An arginine stands on a strand of this target, offering a positive charge beside a patch of valines and a methionine, with polar loop residues on either side. The target is the PTS glucose transporter subunit IIB of Mycoplasmopsis pullorum, and the design facing it is a helical minibinder of 92 residues. All structures and binding outcomes here are computed, not measured.

Target sequence: MLLKDKIKMIFLTIITFGLIWIKWTKMKNSNLENSFYVANKLPFKMEQFYAIIPKESILSISNTHIRTNITVADASKVAIEELQKLKNVTGVVVMSNKISLVLNEYAPVLAQELLKQKGENNV

Starting binder: SMVVAAARALIRRVEAEIRDFRRRLAEEGVTEGIKRRARELGRRLAGRVKTLGEYAAQLNLDDPEQRQVKQEIDAALEKILDFWELAYLVLN

This is the structural model for those sequences.
Amino acid sequence: MLLKDKIKMIFLTIITFGLIWIKWTKMKNSNLENSFYVANKLPFKMEQFYAIIPKESILSISNTHIRTNITVADASKVAIEELQKLKNVTGVVVMSNKISLVLNEYAPVLAQELLKQKGENNV
Amino acid sequence: SMVVAAARALIRRVEAEIRDFRRRLAEEGVTEGIKRRARELGRRLAGRVKTLGEYAAQLNLDDPEQRQVKQEIDAALEKILDFWELAYLVLN
């Protein structure tokens, strides 16, 4: 089942940029409001991901409902084109110390997998 | 320098485009016209991300002014990411 079928997901993007967005969010439908759908699996292998961004280079991870933010010491060497080839990655933004990937419903899943692999502390 | 001026001009354009979209959204609400605008601006901003990245790669970060321009580029990129989050809500 596609997350977009639950497009009235509650947008509680409280932890990122959400305050103005919360004021603009329409009331969610009742049975969709509590059925927030998160993808179960990534559409690509984590080994493929780490070939592009080595596990040891990752300092911290966070996400919104649609993007995964990855902090690294130096993002200048990251192969943006390889990130763009990952299935369901619809946007890649590389900043000085941060890589933001737009994966929509897969964004929390990627963040969770990255945190799982680094344990609870991002070193 | 030409790269600094080009980057700042593009940043101003990005900010203006996002500001105009937010104003129209506030005035009209979520309409089919606004959805079409969100898609079009989203695609246009993807190209602008690439161009800003190219400008950033040309900066000499030993120069304090160019270090500041890099920070301005990063801030503009954050605004583009915020727009894509808004566009997702509008389209879904």
């Amino acid at each position: 089942m596609l997350l977009k079928d639950k497009i009235k997901m509650i947008f509680l993007t409280i932890i990122t940029f959400g305050l103005i967005w919360i004021k603009w969010t329409k009331m969610k439908n009742s049975n969709l409001e509590n059925s927030f759908y998160v993808a179960n699996k990534l559409p690509f292998k984590m080994e493929q991901f780490y070939a592009i961004i080595p596990k040891e280079s990752i300092l911290s991870i966070s996400n919104t409902h649609i993007r995964t933010n990855i902090t690294v010491a130096d993002a200048s060497k990251v192969a943006i084109e390889e990130l763009q080839k990952l299935k369901n990655v619809t946007g890649v933004v590389v900043m000085s110390n941060k890589i933001s990937l737009v994966l929509n419903e897969y964004a929390p899943v990627l963040a969770q997998e990255l945190l799982k692999q680094k344990g609870e502390n991002n070193v | 320098s030409m790269v600094v001026a080009a980057a700042r001009a593009l940043i101003r354009r990005v900010e203006a485009e996002i500001r105009d979209f937010r104003r129209r959204l506030a005035e009209e609400g979520v309409t089919e016209g606004i959805k079409r605008r969100a898609r079009e601006l989203g695609r246009r901003l993807a190209g602008r991300v690439k161009t800003l990245g190219e400008y950033a790669a040309q900066l000499n970060l030993d120069d304090p002014e160019q270090r500041q321009v890099k920070q301005e580029i990063d801030a503009a990129l954050e605004k583009i990411l915020d727009f894509w989050e808004l566009a997702y809500l509008v389209l879904n």

At the start, the binder's third helix supplies most of the interface. Its Glu78, Asp82 and Glu85 form salt bridges with that arginine, target Arg67, while its Leu77, Leu81 and Trp84 cover target Val93. Each trial makes one or more substitutions in the running best, the most favorable binder so far, and only improvements are carried forward.

Trial 1 is p.Ala46Phe, at a second-helix alanine with no lasting target contact. Under this substitution, predicted affinity moves downward. The variant has no reliable placement on the target, so contacts cannot explain the loss.

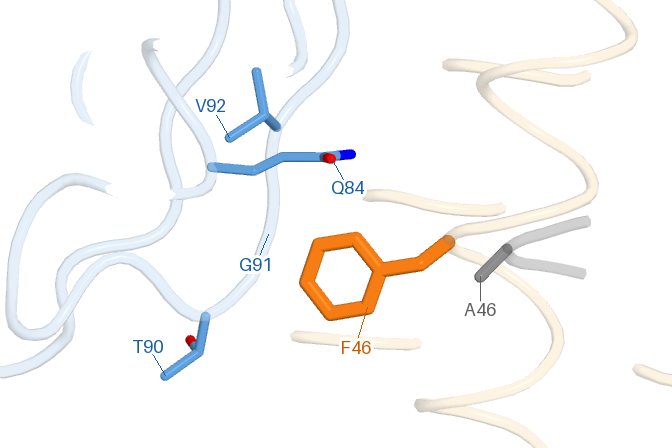
The p.Ala46Phe site with target Gln84, Thr90, Gly91 and Val92, showing the old side chain in gray, the new one in orange and target residues in blue. In every panel, a dashed line is a polar contact in that particular model; the description keeps to bonds found in a majority of the models.

Trial 2, p.Leu81Val, shortens a leucine that rests against target Arg67, Val93 and Ser100. Modelled affinity is diminished versus the running best. No clear binding geometry emerges, and valine may be too short to fill the space, besides being less suited to a helix.

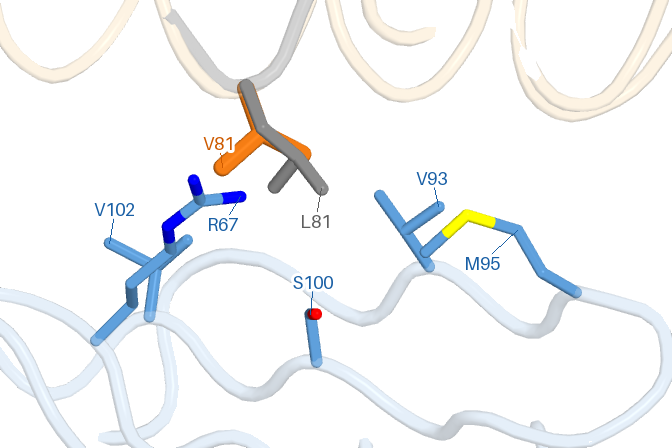
The p.Leu81Val variant laid onto the earlier pose, with target Arg67, Val93 and Ser100.

In trial 3 the change is p.Asp74Thr, where the aspartate touches target Met95 and hydrogen-bonds to target Ser96. The expected effect is a looser hold. The new pose is uncertain, but threonine's hydroxyl is probably a poor substitute for a carboxylate in that bond.

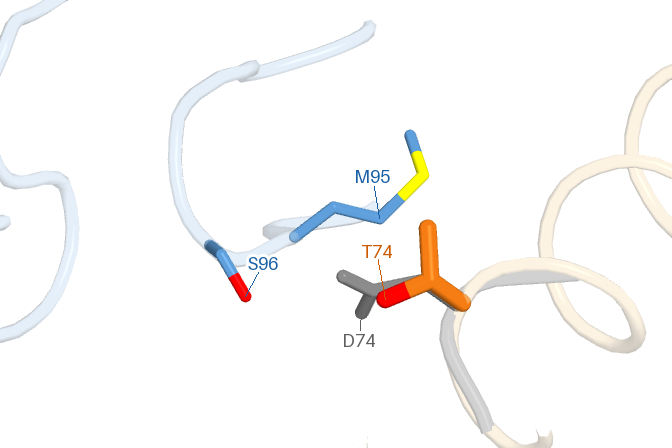
An overlay of p.Asp74Thr beside target Met95 and Ser96.

Trial 4 combines p.Asp74Glu/p.Leu86Gln/p.Tyr88Phe. Binder Asp74 meets target Met95 and Ser96, binder Leu86 has no regular partner, and binder Tyr88 lies against target Ile66 and Asn104. The variant is predicted to bind less strongly than the running best. It cannot be placed with confidence, and no single substitution can be blamed.

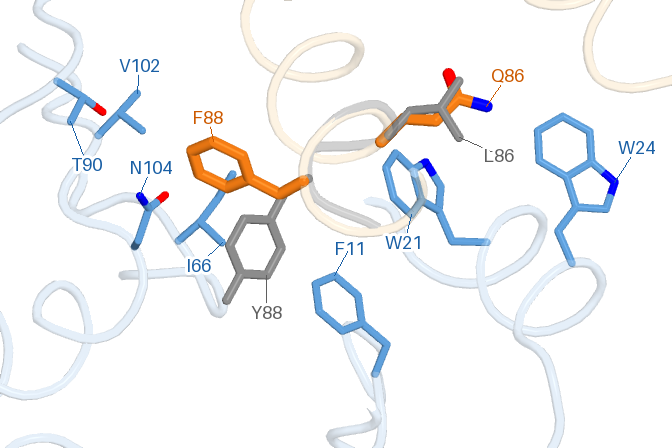
An overlay of p.Leu86Gln/p.Tyr88Phe, with target residues including Phe11, Ile66 and Asn104.

Trial 5 is p.Leu77Phe/p.Trp84Phe/p.Glu85Thr. The leucine covers target Val93 and Met95, the tryptophan covers target Val93 and Val102, and the glutamate engages target Thr64, Ile66 and Arg67. This mutant is expected to bind less avidly than the running best. Its docking is unresolved, and either the reshaped hydrophobic face or the missing charge could be responsible.

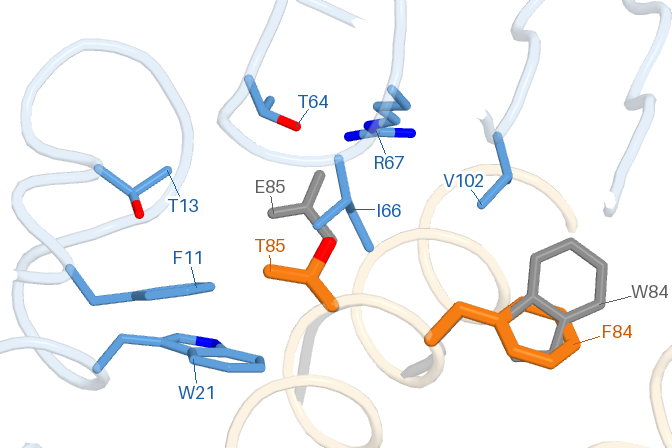
An overlay of p.Trp84Phe/p.Glu85Thr near target Thr64, Ile66, Arg67 and Val102.

Trial 6, p.Tyr88Ser, removes the ring that leans on target Ile66 and Asn104. In this variant, the computed interaction is weakened. No dependable pose results, and serine plausibly offers too little surface to cover the isoleucine.

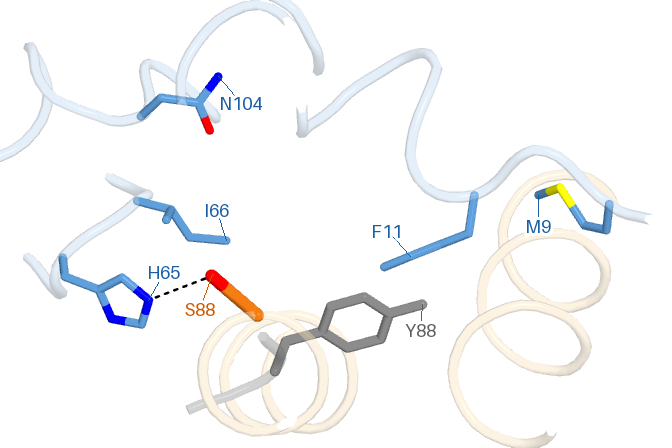
The p.Tyr88Ser site with target His65, Ile66 and Asn104.

Trial 7, p.Glu85Asp, shortens the acid that hydrogen-bonds to target Thr64, touches target Ile66 and pairs with target Arg67. Under this substitution, predicted affinity moves upward. The binder adopts a different pose, in which Asp85 keeps the hydrogen bond and salt bridge, and trades the isoleucine for packing and a backbone hydrogen bond with target His65. A shorter acid may let the helix settle closer to this loop without giving up its charge. The substitution is carried forward.

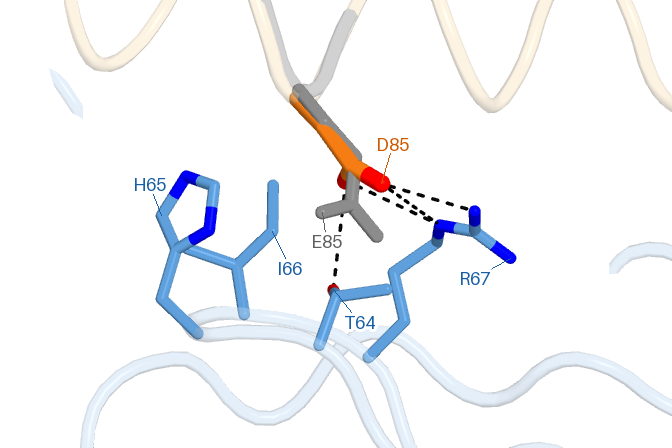
The p.Glu85Asp site with target Thr64, His65, Ile66 and Arg67, the old binder laid onto the new pose.

Trial 8 brings p.Val49Glu/p.Asp74Phe/p.Tyr88Leu. In the current pose, binder Val49 has no persistent contact, binder Asp74 bonds to both the backbone and side chain of target Ser96, and binder Tyr88 rests on target His65 and Ile66. Modelled affinity is greatly diminished versus the new running best. There is no trustworthy pose to inspect. Phenylalanine cannot make the aspartate's bonds, though the other changes may also contribute.

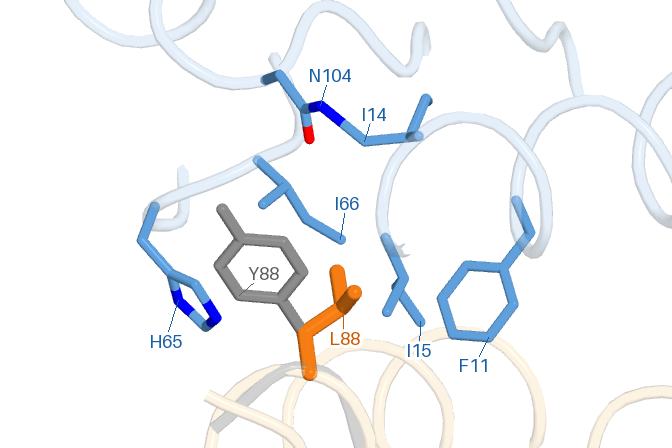
An overlay of p.Tyr88Leu near target His65, Ile66 and Asn104.

In trial 9 the change is p.Val49Trp, enlarging that same unengaged valine on the second helix. The predicted effect is a far looser hold. The binder finds no definite position, and no lost contact explains why, although tryptophan may be too bulky so near the interface.

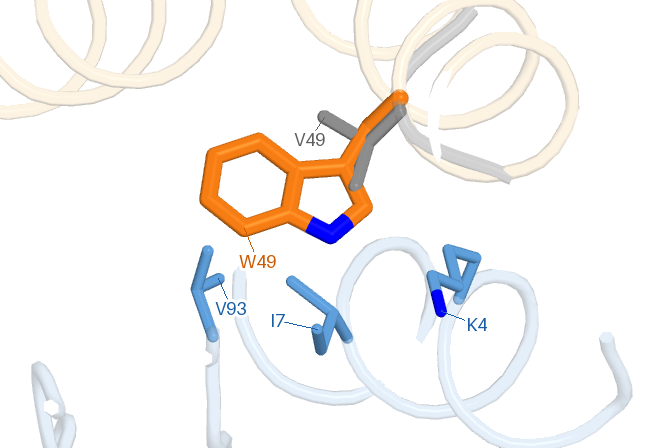
An overlay of p.Val49Trp with target Lys4, Ile7 and Val93.

Trial 10, p.Asp85Ala, removes the carboxylate from the residue engaging target Thr64, His65 and Arg67. The variant is computed to bind much less strongly than the running best. Its placement is unreliable, probably because a methyl group can supply neither the salt bridge nor a side-chain hydrogen bond.

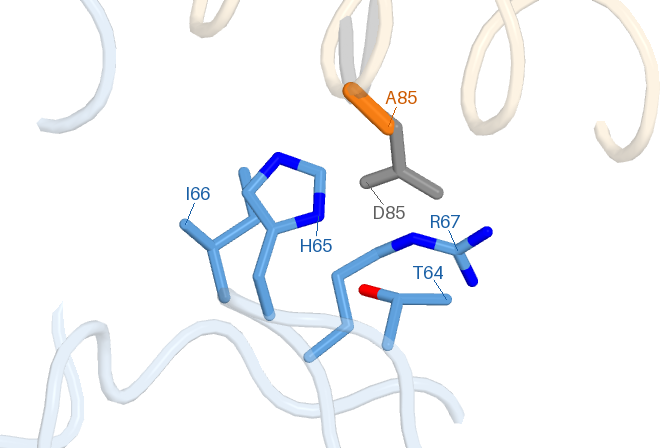
An overlay of p.Asp85Ala beside target Thr64, His65, Ile66 and Arg67.

Trial 11, p.Asp85Lys, reverses the charge facing those same target residues. This mutant is expected to bind far less avidly than the running best. No convincing complex forms in the prediction. Lysine forfeits the salt bridge and would likely repel target Arg67.

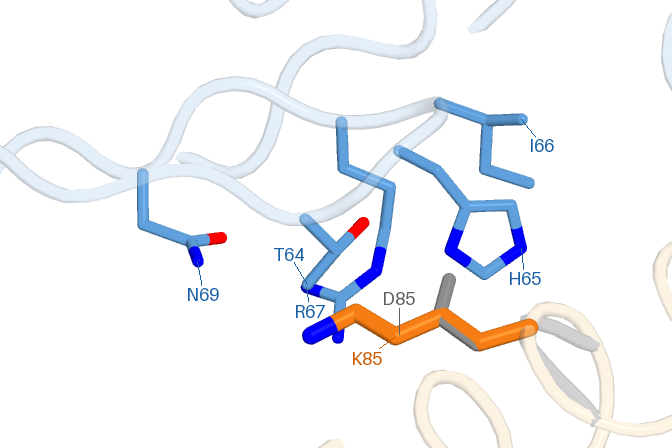
An overlay of p.Asp85Lys with target Thr64, His65, Arg67 and Asn69.

Trial 12 is p.Arg43Phe/p.Lys50Tyr/p.Asp85Ser. Neither basic residue, both on the second helix, touches the target consistently, whereas the aspartate holds target Thr64, His65 and Arg67. In this variant, the modelled interaction is severely weakened. The pose is undetermined. Losing the acid could suffice, judging by trial 10, but serine is not tested alone.

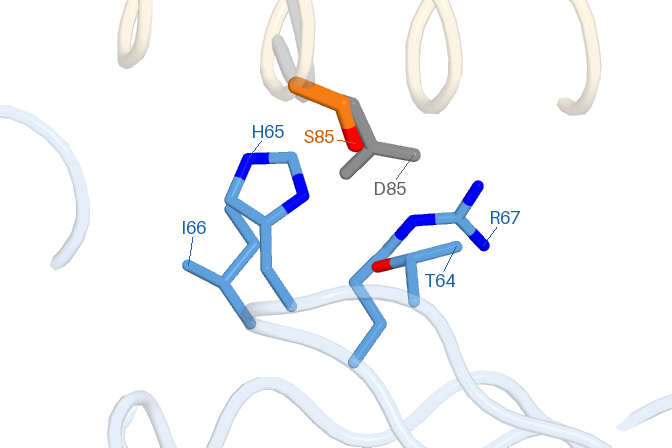
An overlay of p.Asp85Ser near target Thr64, His65 and Arg67.

Trial 13, p.Lys70Glu, reverses the charge of a third-helix lysine that hydrogen-bonds to target Ser96. Under this substitution, predicted affinity hardly moves. Glu70 finds no stable partner, and as the pose shifts, binder Asp74 loses its bond to the target Ser96 backbone while binder Lys50 reaches target Leu12. The original lysine's bond seems dispensable, or else the new contact compensates. The running best keeps Lys70.

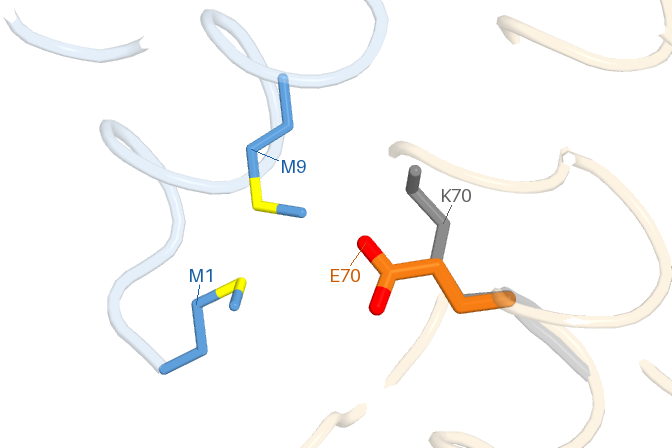
An overlay of p.Lys70Glu with target Met1 and Met9.

Trial 14, p.Asp74Ala, trims the aspartate that touches target Met95 and bonds to target Ser96. Computed affinity is sharply diminished versus the running best. The variant lacks a well-defined pose, which suggests that the aspartate's hydrogen bonds help locate this end of the helix.

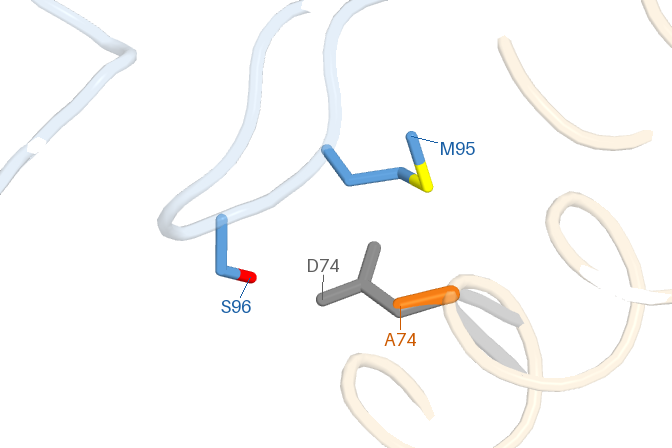
An overlay of p.Asp74Ala beside target Met95 and Ser96.

In trial 15 the change is p.Arg43Lys/p.Lys50Arg/p.Leu81Phe. Of the three old residues, only the leucine has regular partners, target Arg67 and Val93. The expected effect is a much looser hold. No reliable arrangement appears. Since the other swaps conserve charge, crowding by phenylalanine is a reasonable suspect, though it is not isolated.

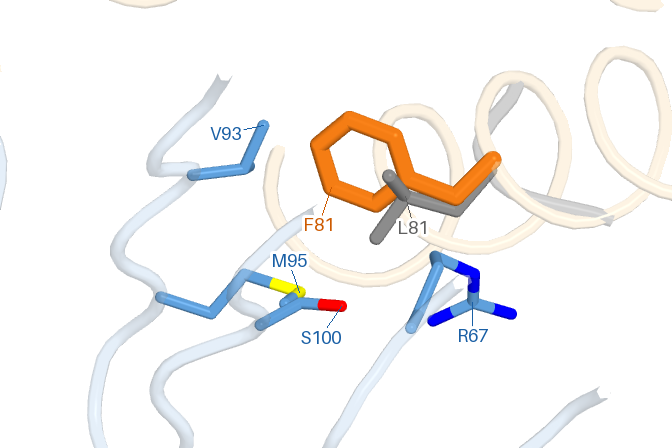
An overlay of p.Leu81Phe among target Arg67, Val93, Met95 and Ser100.

Trial 16, p.Gly53Gln, adds a side chain at a second-helix position with no sustained target contact. The variant is predicted to bind far more strongly than the running best. Gln53 hydrogen-bonds to the backbone of target Val94. The pose shifts, bringing binder Val49 back onto target Val93, while binder Asp85 and Leu89 let go of target His65. Glutamine's amide is well suited to pairing with a strand's exposed backbone, and replacing glycine may also steady the helix. This substitution joins p.Glu85Asp in the running best.

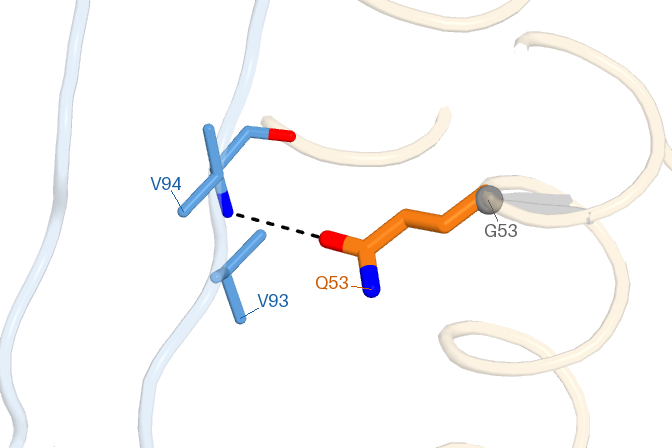
An overlay of p.Gly53Gln beside target Val93 and Val94.

Trial 17, p.Lys70Tyr, puts an aromatic ring in place of the lysine bonded to target Ser96. This mutant is expected to bind much less avidly than the running best. Tyr70 only grazes target Ile7 and Ser96. The shifted binder picks up contacts with target Leu3, Phe17 and His65, but its Gln53 loses the backbone bond, and its Val49 and Leu77 leave target Val93. Because glutamate is tolerated here in trial 13, that displacement is a likelier cause than the missing lysine.

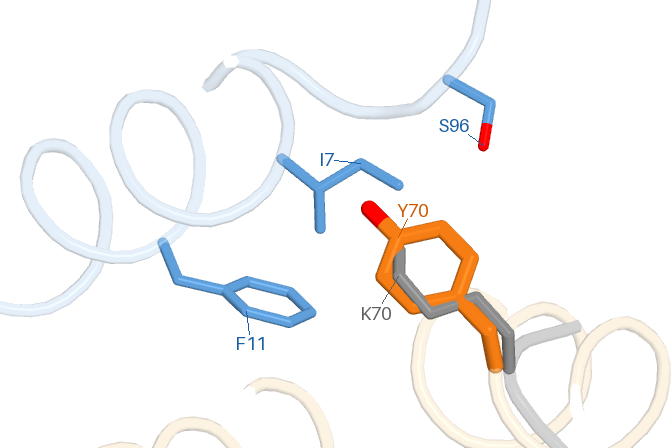
An overlay of p.Lys70Tyr with target Ile7, Phe11 and Ser96.

Trial 18 combines p.Ala46Phe/p.Trp84Leu/p.Leu91Gln. The tryptophan sits against target Val93, while the alanine and the leucine, near the third helix's end, have no consistent partners. In this variant, the modelled interaction is strengthened. With a shift in pose, Phe46 lies on target Thr90 and Gly91, Leu84 just brushes target Ile66, and Gln91 remains unengaged. A glycine in a strand can leave a flat spot for a ring, but p.Ala46Phe alone is unfavorable in trial 1, so any benefit presumably depends on the accompanying or earlier substitutions. All three are carried forward, with none credited individually.

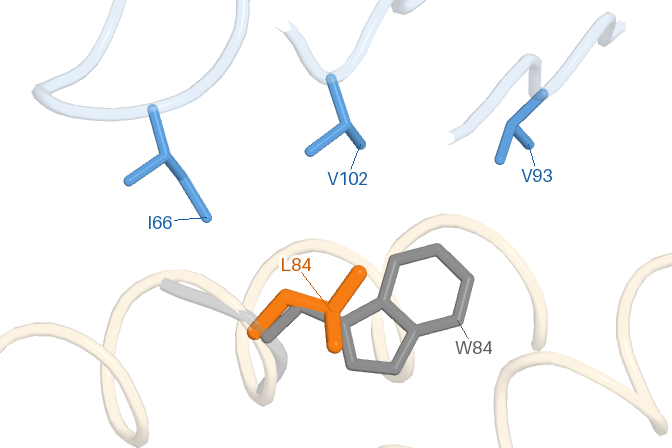
The p.Trp84Leu site with target Ile66, Val93 and Val102.

Trial 19, p.Asp74Leu, swaps the aspartate at target Met95 and Ser96 for a nonpolar residue of similar shape. Under this substitution, predicted affinity moves steeply downward. Leu74 still touches the methionine but cannot hydrogen-bond to the serine. In the shifted pose, binder Phe46 gains target Val102, but binder Gln53 and Lys70 lose their hydrogen bonds and binder Glu78 stops packing against target Lys98. Shape alone is apparently not enough here, and Asp74 stays.

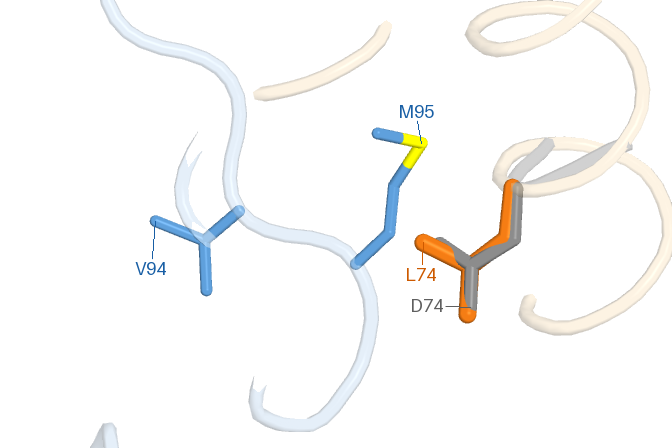
An overlay of p.Asp74Leu beside target Val94 and Met95.

The best design overall comes from trial 18 and carries p.Ala46Phe/p.Gly53Gln/p.Trp84Leu/p.Glu85Asp/p.Leu91Gln. It is predicted to bind far better than the start, with a confidently modelled interface.

Final binder: SMVVAAARALIRRVEAEIRDFRRRLAEEGVTEGIKRRARELGRRLFGRVKTLQEYAAQLNLDDPEQRQVKQEIDAALEKILDFLDLAYLVQN

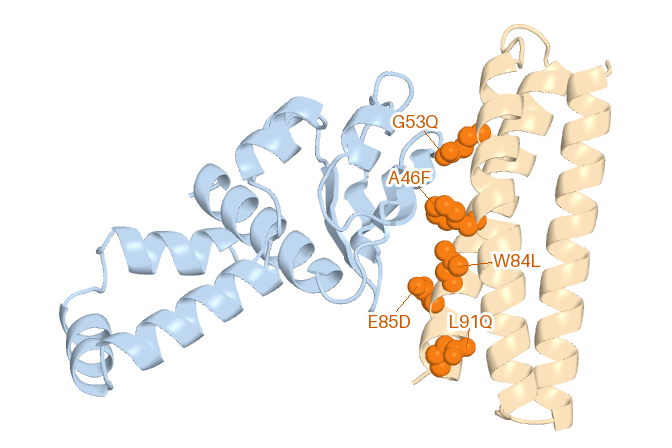
The whole final complex, with the target in pale blue, the binder in pale orange and side chains that differ from the start as orange spheres.

Against this target, the predictions favor a hydrophobic center held between precisely placed polar groups. On the binder's third helix, short acids flank that center: Asp74 bonds to target Ser96, and Asp85 engages target Thr64 and Arg67. Binder Asp82 and Glu78 add salt bridges to target Arg67 and Lys98, respectively. In the middle, the binder's aliphatic Val49, Leu77 and Leu81 cover the patch around target Val93 and Met95. From the second helix, the amide of Gln53 reaches the backbone of target Val94. Rings sit at the margins, binder Tyr88 on target His65 and Ile66 and, in the final combination, binder Phe46 on target Thr90 and Gly91.

In the binder, the predictions argue against replacing Asp74, removing or reversing the charge at 85, resizing Leu81, shrinking Tyr88 to serine, and placing bulky rings at 49 or 70. They also suggest that new peripheral contacts are a poor trade when the binder loses its hydrogen bond to the target's strand backbone.